Interviewer: How does a binder grip a site where exposed hydrophobic side chains lie among acidic ones? That is the problem posed by this Nudix hydrolase domain-containing protein from Acinetobacter.

The target sequence: MSKQFQRDFGVYCCPHIFHKEKPVLVVVRDEDCDWQFLCGNDTDDECHYVGVGHLLDRDTSLEALVNLEKNTGAERDDIEQVWKYFDLA

The starting nanobody: EVQLVESGGGLVQPGGSLTLSCAASGSKFRFLYTAWYRQAPGKKRELVAGIRLLGSTTYMDSVKGRFTISRDNAKNSVYLQMNSLRAEDTAVYYCAAVRLKKGSTSEYWGQGTLVTVSS

The predicted pose of the binder on its target:
Amino acid sequence: MSKQFQRDFGVYCCPHIFHKEKPVLVVVRDEDCDWQFLCGNDTDDECHYVGVGHLLDRDTSLEALVNLEKNTGAERDDIEQVWKYFDLA
Amino acid sequence: EVQLVESGGGLVQPGGSLTLSCAASGSKFRFLYTAWYRQAPGKKRELVAGIRLLGSTTYMDSVKGRFTISRDNAKNSVYLQMNSLRAEDTAVYYCAAVRLKKGSTSEYWGQGTLVTVSS
Repeated sequence: MSKQFQRDFGVYCCPHIFHKEKPVLVVVRDEDCDWQFLCGNDTDDECHYVGVGHLLDRDTSLEALVNLEKNTGAERDDIEQVWKYFDLA
Repeated sequence: EVQLVESGGGLVQPGGSLTLSCAASGSKFRFLYTAWYRQAPGKKRELVAGIRLLGSTTYMDSVKGRFTISRDNAKNSVYLQMNSLRAEDTAVYYCAAVRLKKGSTSEYWGQGTLVTVSS
């Protein structure tokens, strides 16, 4: 049926997401198949590594991205907008 | 590796206009986010305007309707069109860009260009 993130699955998130200051507006799956959840509106240096369930509890719309392919990403204008997809390569 | 070079700053009268440019070296690299920040003496650096990979833009409230950020991918450049300038817009303007790296992001900053709005 539909694929879902396992709650304890480890992902990266930028400090603004980790500290609950900004919503997730950019998500990428990099060439190592790691997931990065980003605010997309400011510069950041170090990401935190968290269980994805913490992010999903705040925003269930992130489940729509479970099928992102390696080296792709998604962004949206705000939390009420649909995801637009892009290639990283 | 990545270098950002700002230009276009200068002295302008209130109500005037300026266009700032930010050129990036390394045409092979794509940025997740590129933005203009500014810092006036004695103040914290603040985000002025930003543009994401797919072209989505954001602006601080005080510049909405007066400033426009744009990007020319062929020239690896980002611009800030500043209209209806006010004394409060006086600051050093910095270009910054965010690129993906493994498990995180990298940020790059330009040297800054001074904008002075004065009679």

Designer: It has to cover the greasy patches without stranding charges away from water. All structures and binding changes here come from a computational model, not from measurement. Numbering is sequential along each chain, with no antibody scheme, and each mutant is built on and compared with the best design so far, the reference.

Interviewer: Do L53D in CDR2 and T105S in CDR3 make the binder less effective?

Designer: Yes, less effective, by prediction. In the reference, Leu53 rests on target Phe86, while Thr105 meets target Leu38 and hydrogen-bonds to the Asp44 backbone. The mutant cannot be placed reliably. Both edits remove nonpolar surface, so either could be responsible.

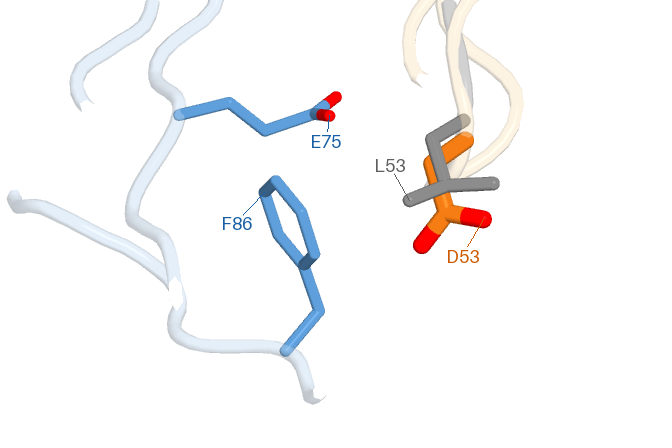
L53D near target Glu75 and Phe86, with the old side chain gray, the new one orange and target residues blue. Each close-up shows one of several predicted models, with close polar atoms joined by dashes; the text counts only contacts that most of the models share.

Interviewer: Is the CDR2 mutant G55A worse than the reference?

Designer: No, it is predicted to be equivalent, and is not kept. Glycine and alanine both just graze target Glu75, so the added methyl seems to have little to do.

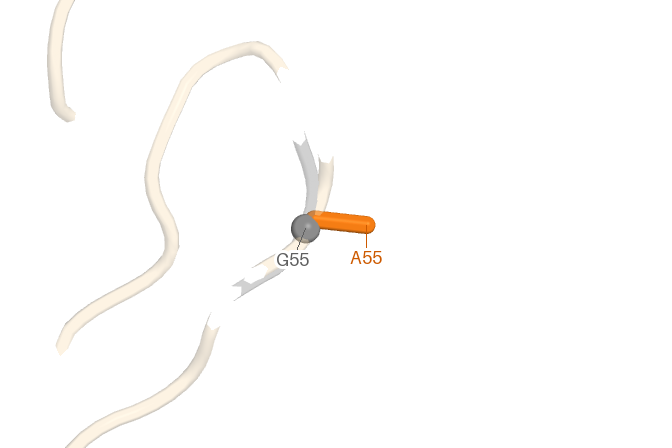
G55A, with no target residue close enough to be drawn.

Interviewer: Would R52D, also in CDR2, be a step backward?

Designer: Yes, predicted binding worsens. Arg52 forms a salt bridge with target Glu75 and hydrogen-bonds to Asn41 and the backbones of Gly40 and Arg76. The mutant's placement is uncertain, but a short, negative aspartate could hardly replace those bonds and may repel Glu75.

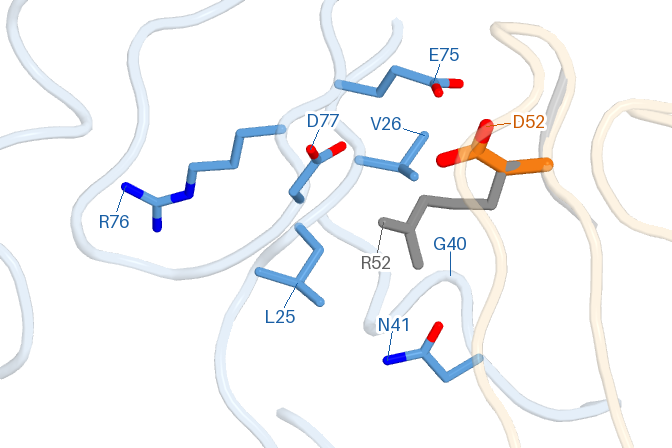
R52D laid onto the reference pose, with target residues including Gly40, Asn41, Glu75 and Arg76.

Interviewer: Does Y33S in CDR1 weaken the binder?

Designer: Yes, greatly, in the model. Tyr33 lies along the target loop from Gly40 to Asp42 and hydrogen-bonds to the Asn41 backbone. No dependable complex emerges with serine, which is probably too small to cover that loop.

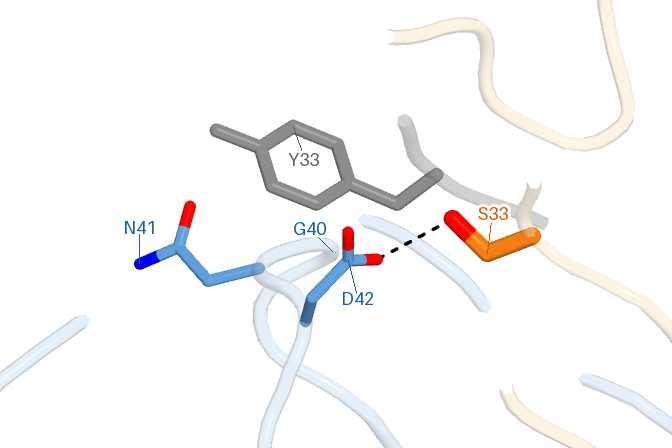
Y33S beside target Gly40, Asn41 and Asp42.

Interviewer: Is a mutant combining Y33S and R52D worse than the reference?

Designer: Yes, it is predicted to be far worse, and its pose is unresolved. Both original side chains hold target Gly40 and Asn41, and neither replacement appears to compensate for the other.

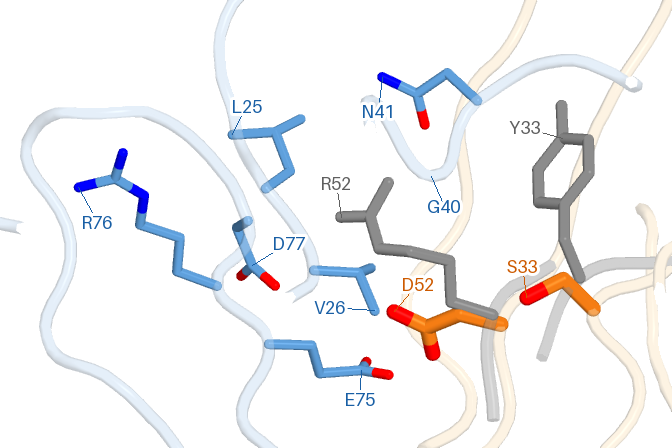
R52D and Y33S laid onto the reference pose, with target residues including Gly40, Asn41 and Glu75.

Interviewer: Would R30L in CDR1 with S56L in CDR2 set the binder back?

Designer: No, the prediction is more like standing still, so neither is kept. Leu30 settles against target Leu88, which arginine only brushed. Leu56 touches target Asp77 but lacks serine's hydrogen bond to it, and binder Tyr33 loses much of its hold. Gains and losses may cancel.

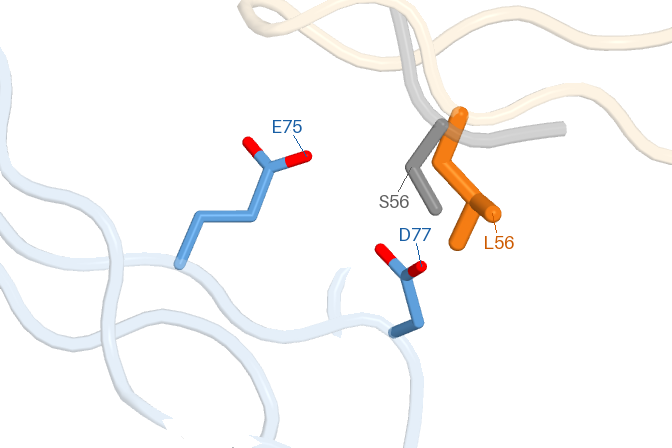
S56L near target Glu75 and Asp77.

Interviewer: Do K102T and S104K in CDR3 make it less effective?

Designer: No, equally effective as modelled, and the reference stays. Thr102 replaces a salt bridge to target Asp32 with a hydrogen bond. Lys104 gives up serine's hydrogen bonds to target Gln36 and Asp45, which suggests these are dispensable.

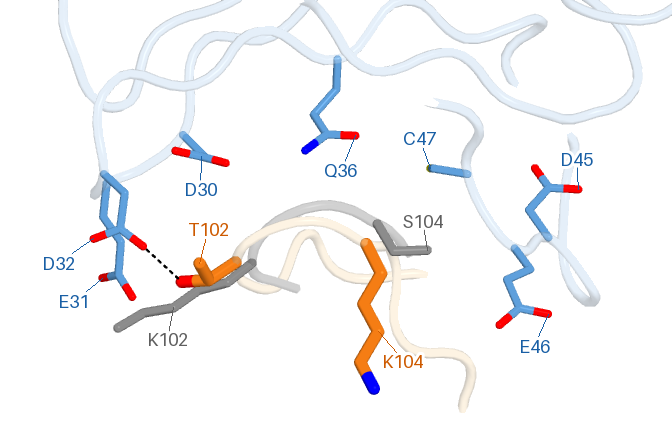
K102T and S104K, with target residues including Asp32, Gln36 and Asp45.

Interviewer: Is the CDR3 mutant with L100I and S104G a poorer binder?

Designer: No, it is predicted to be better, and becomes the reference. Ile100 keeps leucine's contacts with target Val28 and Leu88 while trading Asp30 for Gln36. Gly104 retains the backbone hydrogen bond to target Gln36 but drops the one to Asp45. Isoleucine's branching may fit better, though the two edits are not separated.

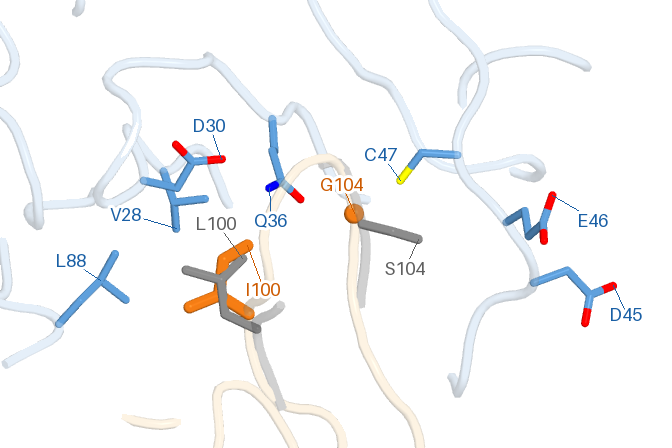
L100I and S104G, with target residues including Val28, Gln36, Asp45 and Leu88.

Interviewer: Would G103Y and T105P, in the same loop, be a step backward?

Designer: No, a predicted step forward, and both carry on. Tyr103 leans on target Tyr12, which glycine hardly reached, and Pro105 keeps threonine's contact with target Leu38. Added aromatic contact and a stiffer loop may outweigh the backbone hydrogen bonds lost by binder Leu54 and Gly104.

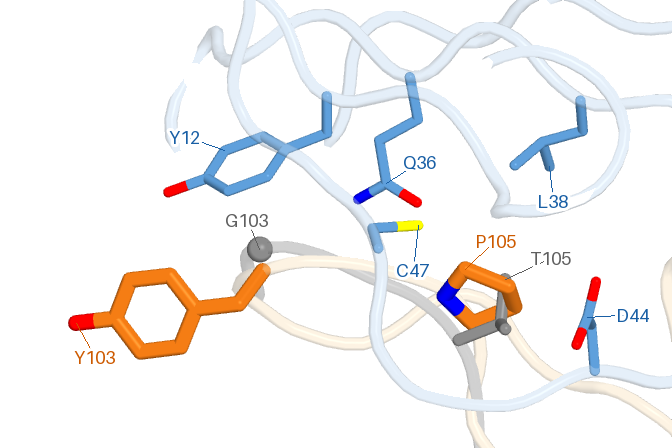
G103Y and T105P, with target residues including Tyr12, Gln36 and Leu38.

Interviewer: Does L53W in CDR2 render the binder less effective?

Designer: Yes, far less, by prediction. Tryptophan still meets target Phe86, but despite gains elsewhere, CDR3 loses contacts with target Val28, Tyr12 and Leu38. The bulky ring may shift how the whole binder sits.

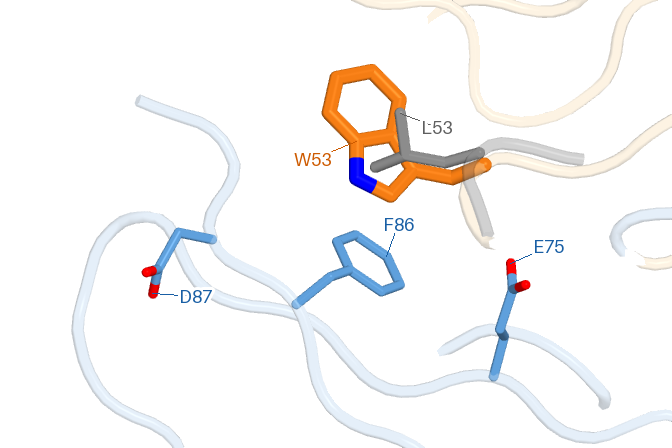
L53W near target Glu75, Phe86 and Asp87.

Interviewer: Is K101T in CDR3 worse than the reference?

Designer: Yes, it is computed to be worse. Either residue hydrogen-bonds to target Gln36 through its backbone, so the local contacts do not explain this. Binder Tyr103 does lose target Tyr12, hinting at an indirect effect on the loop.

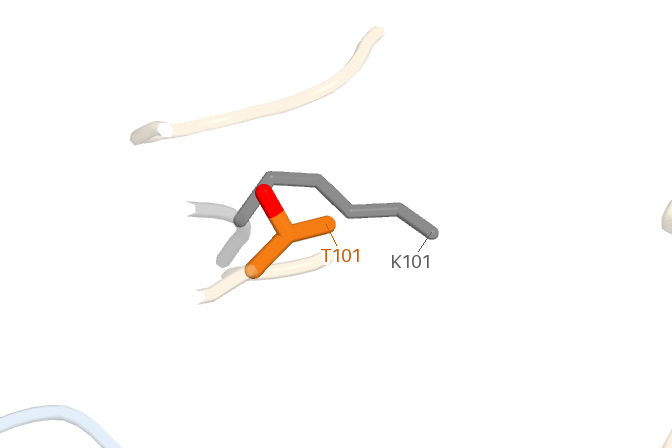
K101T, with no target residue near enough to be shown.

Interviewer: Would K102F with G104N, both in CDR3, be a setback?

Designer: Yes, predicted binding worsens sharply, and the mutant finds no reliable position. In the reference, Lys102 only skims target Asp32, and Gly104 only skims target Gln36 and Cys47, so contacts explain little. Losing a positive charge or glycine's backbone freedom might matter.

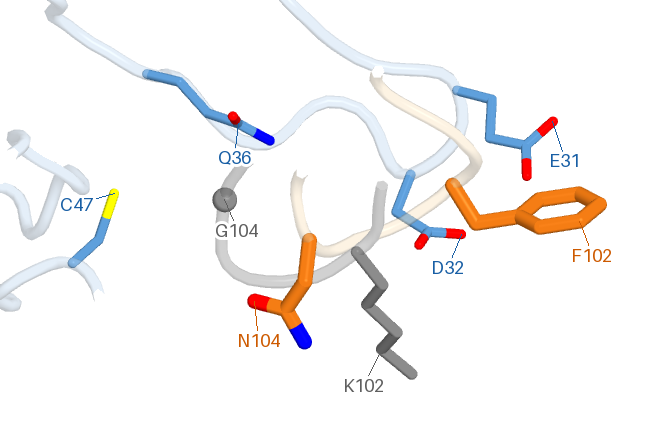
K102F and G104N laid onto the reference pose, with target Glu31, Asp32, Gln36 and Cys47.

Interviewer: Does L32I in CDR1 make the binder less effective?

Designer: No, more effective in the model, and it is carried forward. Leu32 sat against target Val26 and Phe86, whereas Ile32 makes only glancing contacts. The benefit may come from its neighbours: binder Phe29 now reaches target Ala89, and binder Arg30 forms a backbone-to-backbone hydrogen bond with target Leu88.

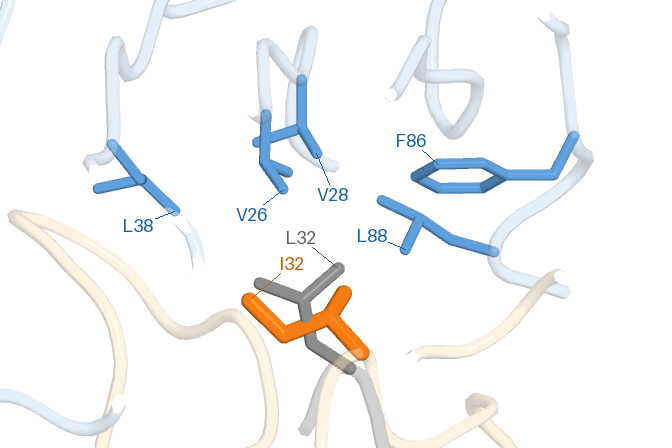
L32I among target Val26, Val28, Leu38, Phe86 and Leu88.

Interviewer: Is the mutant with F29L in CDR1 and L54S in CDR2 worse?

Designer: Yes, far worse by prediction, with no trustworthy pose. Phe29 covers target Glu31, Leu88 and Ala89, while Leu54 lies against target Glu75, Lys84 and Phe86. Shrinking both probably uncovers nonpolar surface, but their shares are unknown.

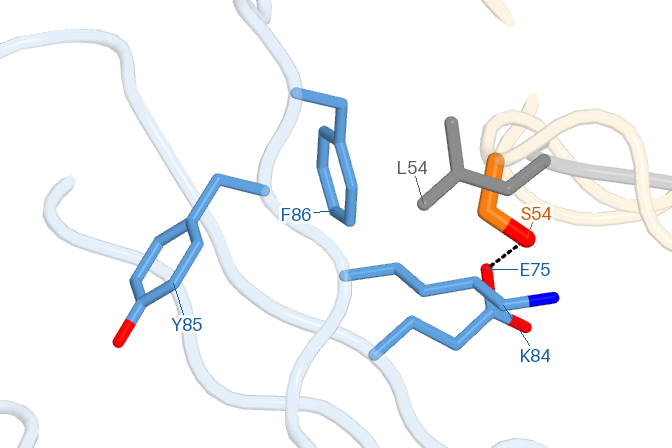
L54S near target Glu75, Lys84, Tyr85 and Phe86.

Interviewer: Would R30N in CDR1 with I100L in CDR3 be a step backward?

Designer: Yes, a large one, as modelled. Asn30 hydrogen-bonds to the target Leu88 backbone but lacks arginine's packing there and its bond to the Asp87 backbone. Leu100 keeps target Gln36 but loses Val28 and Leu88, and binder Phe29 leaves target Ala89. Together the edits seem to loosen the hold on the end of the target chain.

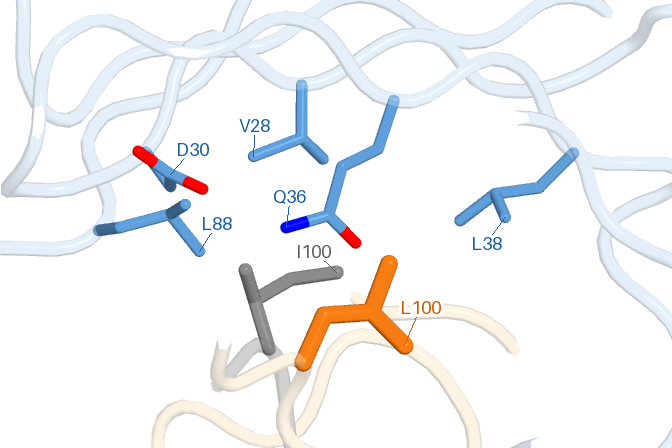
I100L, with target residues including Val28, Gln36 and Leu88.

Interviewer: Does P105W in CDR3 weaken the binder?

Designer: Yes, predicted binding falls steeply. Tryptophan lies against target Asp44 where proline met Leu38, and binder Ile100 and Tyr103 lose target Leu88 and Tyr12 respectively. The large ring probably displaces the loop.

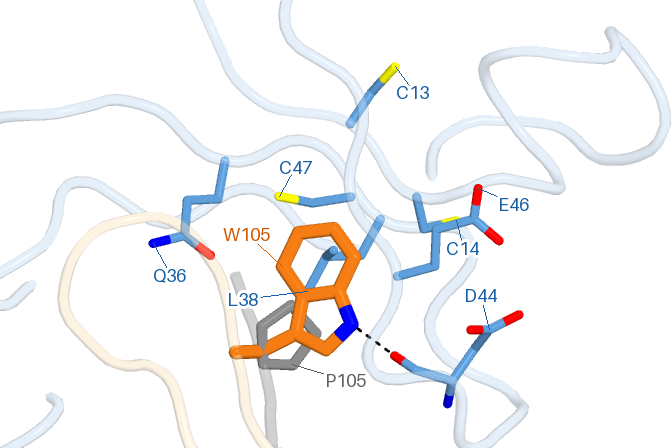
P105W, with target residues including Gln36, Leu38 and Asp44.

Interviewer: Is the mutant with Y33T in CDR1 and S56P in CDR2 worse than the reference?

Designer: Yes, it is predicted to be far worse, and its placement is doubtful. Tyr33 covers target Asn41 and Asp42, and Ser56 hydrogen-bonds to target Asp77. Losing the ring could suffice, as Y33S suggests, though proline may also distort CDR2.

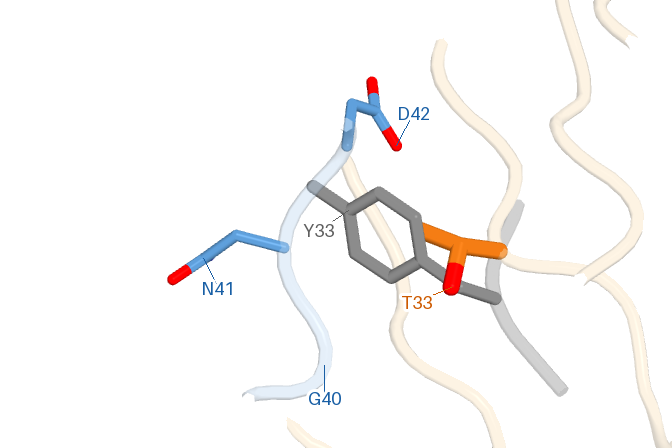
Y33T beside target Gly40, Asn41 and Asp42.

Interviewer: Which design ranks highest overall?

Designer: The one carrying L32I, L100I, G103Y, S104G and T105P. It is predicted to bind far better than the start, with a confidently modelled interface.

Its sequence: EVQLVESGGGLVQPGGSLTLSCAASGSKFRFIYTAWYRQAPGKKRELVAGIRLLGSTTYMDSVKGRFTISRDNAKNSVYLQMNSLRAEDTAVYYCAAVRIKKYGPSEYWGQGTLVTVSS

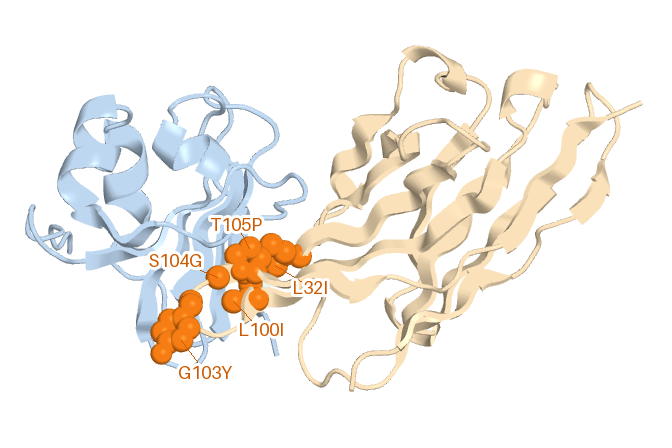
The whole final complex, with the target pale blue, the binder pale orange and side chains that differ from the start as orange spheres.

Interviewer: What does this target want from a binder?

Designer: The predictions favor a tyrosine at binder position 33, over target Asn41 and Asp42, and an arginine at 52, paired with target Glu75. They also favor well-fitted hydrophobic side chains: leucines at 53 and 54 on target Phe86, phenylalanine at 29 and isoleucine at 100 around target Leu88, tyrosine at 103 on target Tyr12, and compact proline at 105 on target Leu38. Several of these preferences rest on paired edits. Binder Ile32 and Lys101 are favored too, perhaps for how they position their loops.

The edits to avoid, by these predictions, are an acid at 52, a small side chain at 33, and tryptophan at 53 or 105, where the new ring touches the target but contacts elsewhere come apart.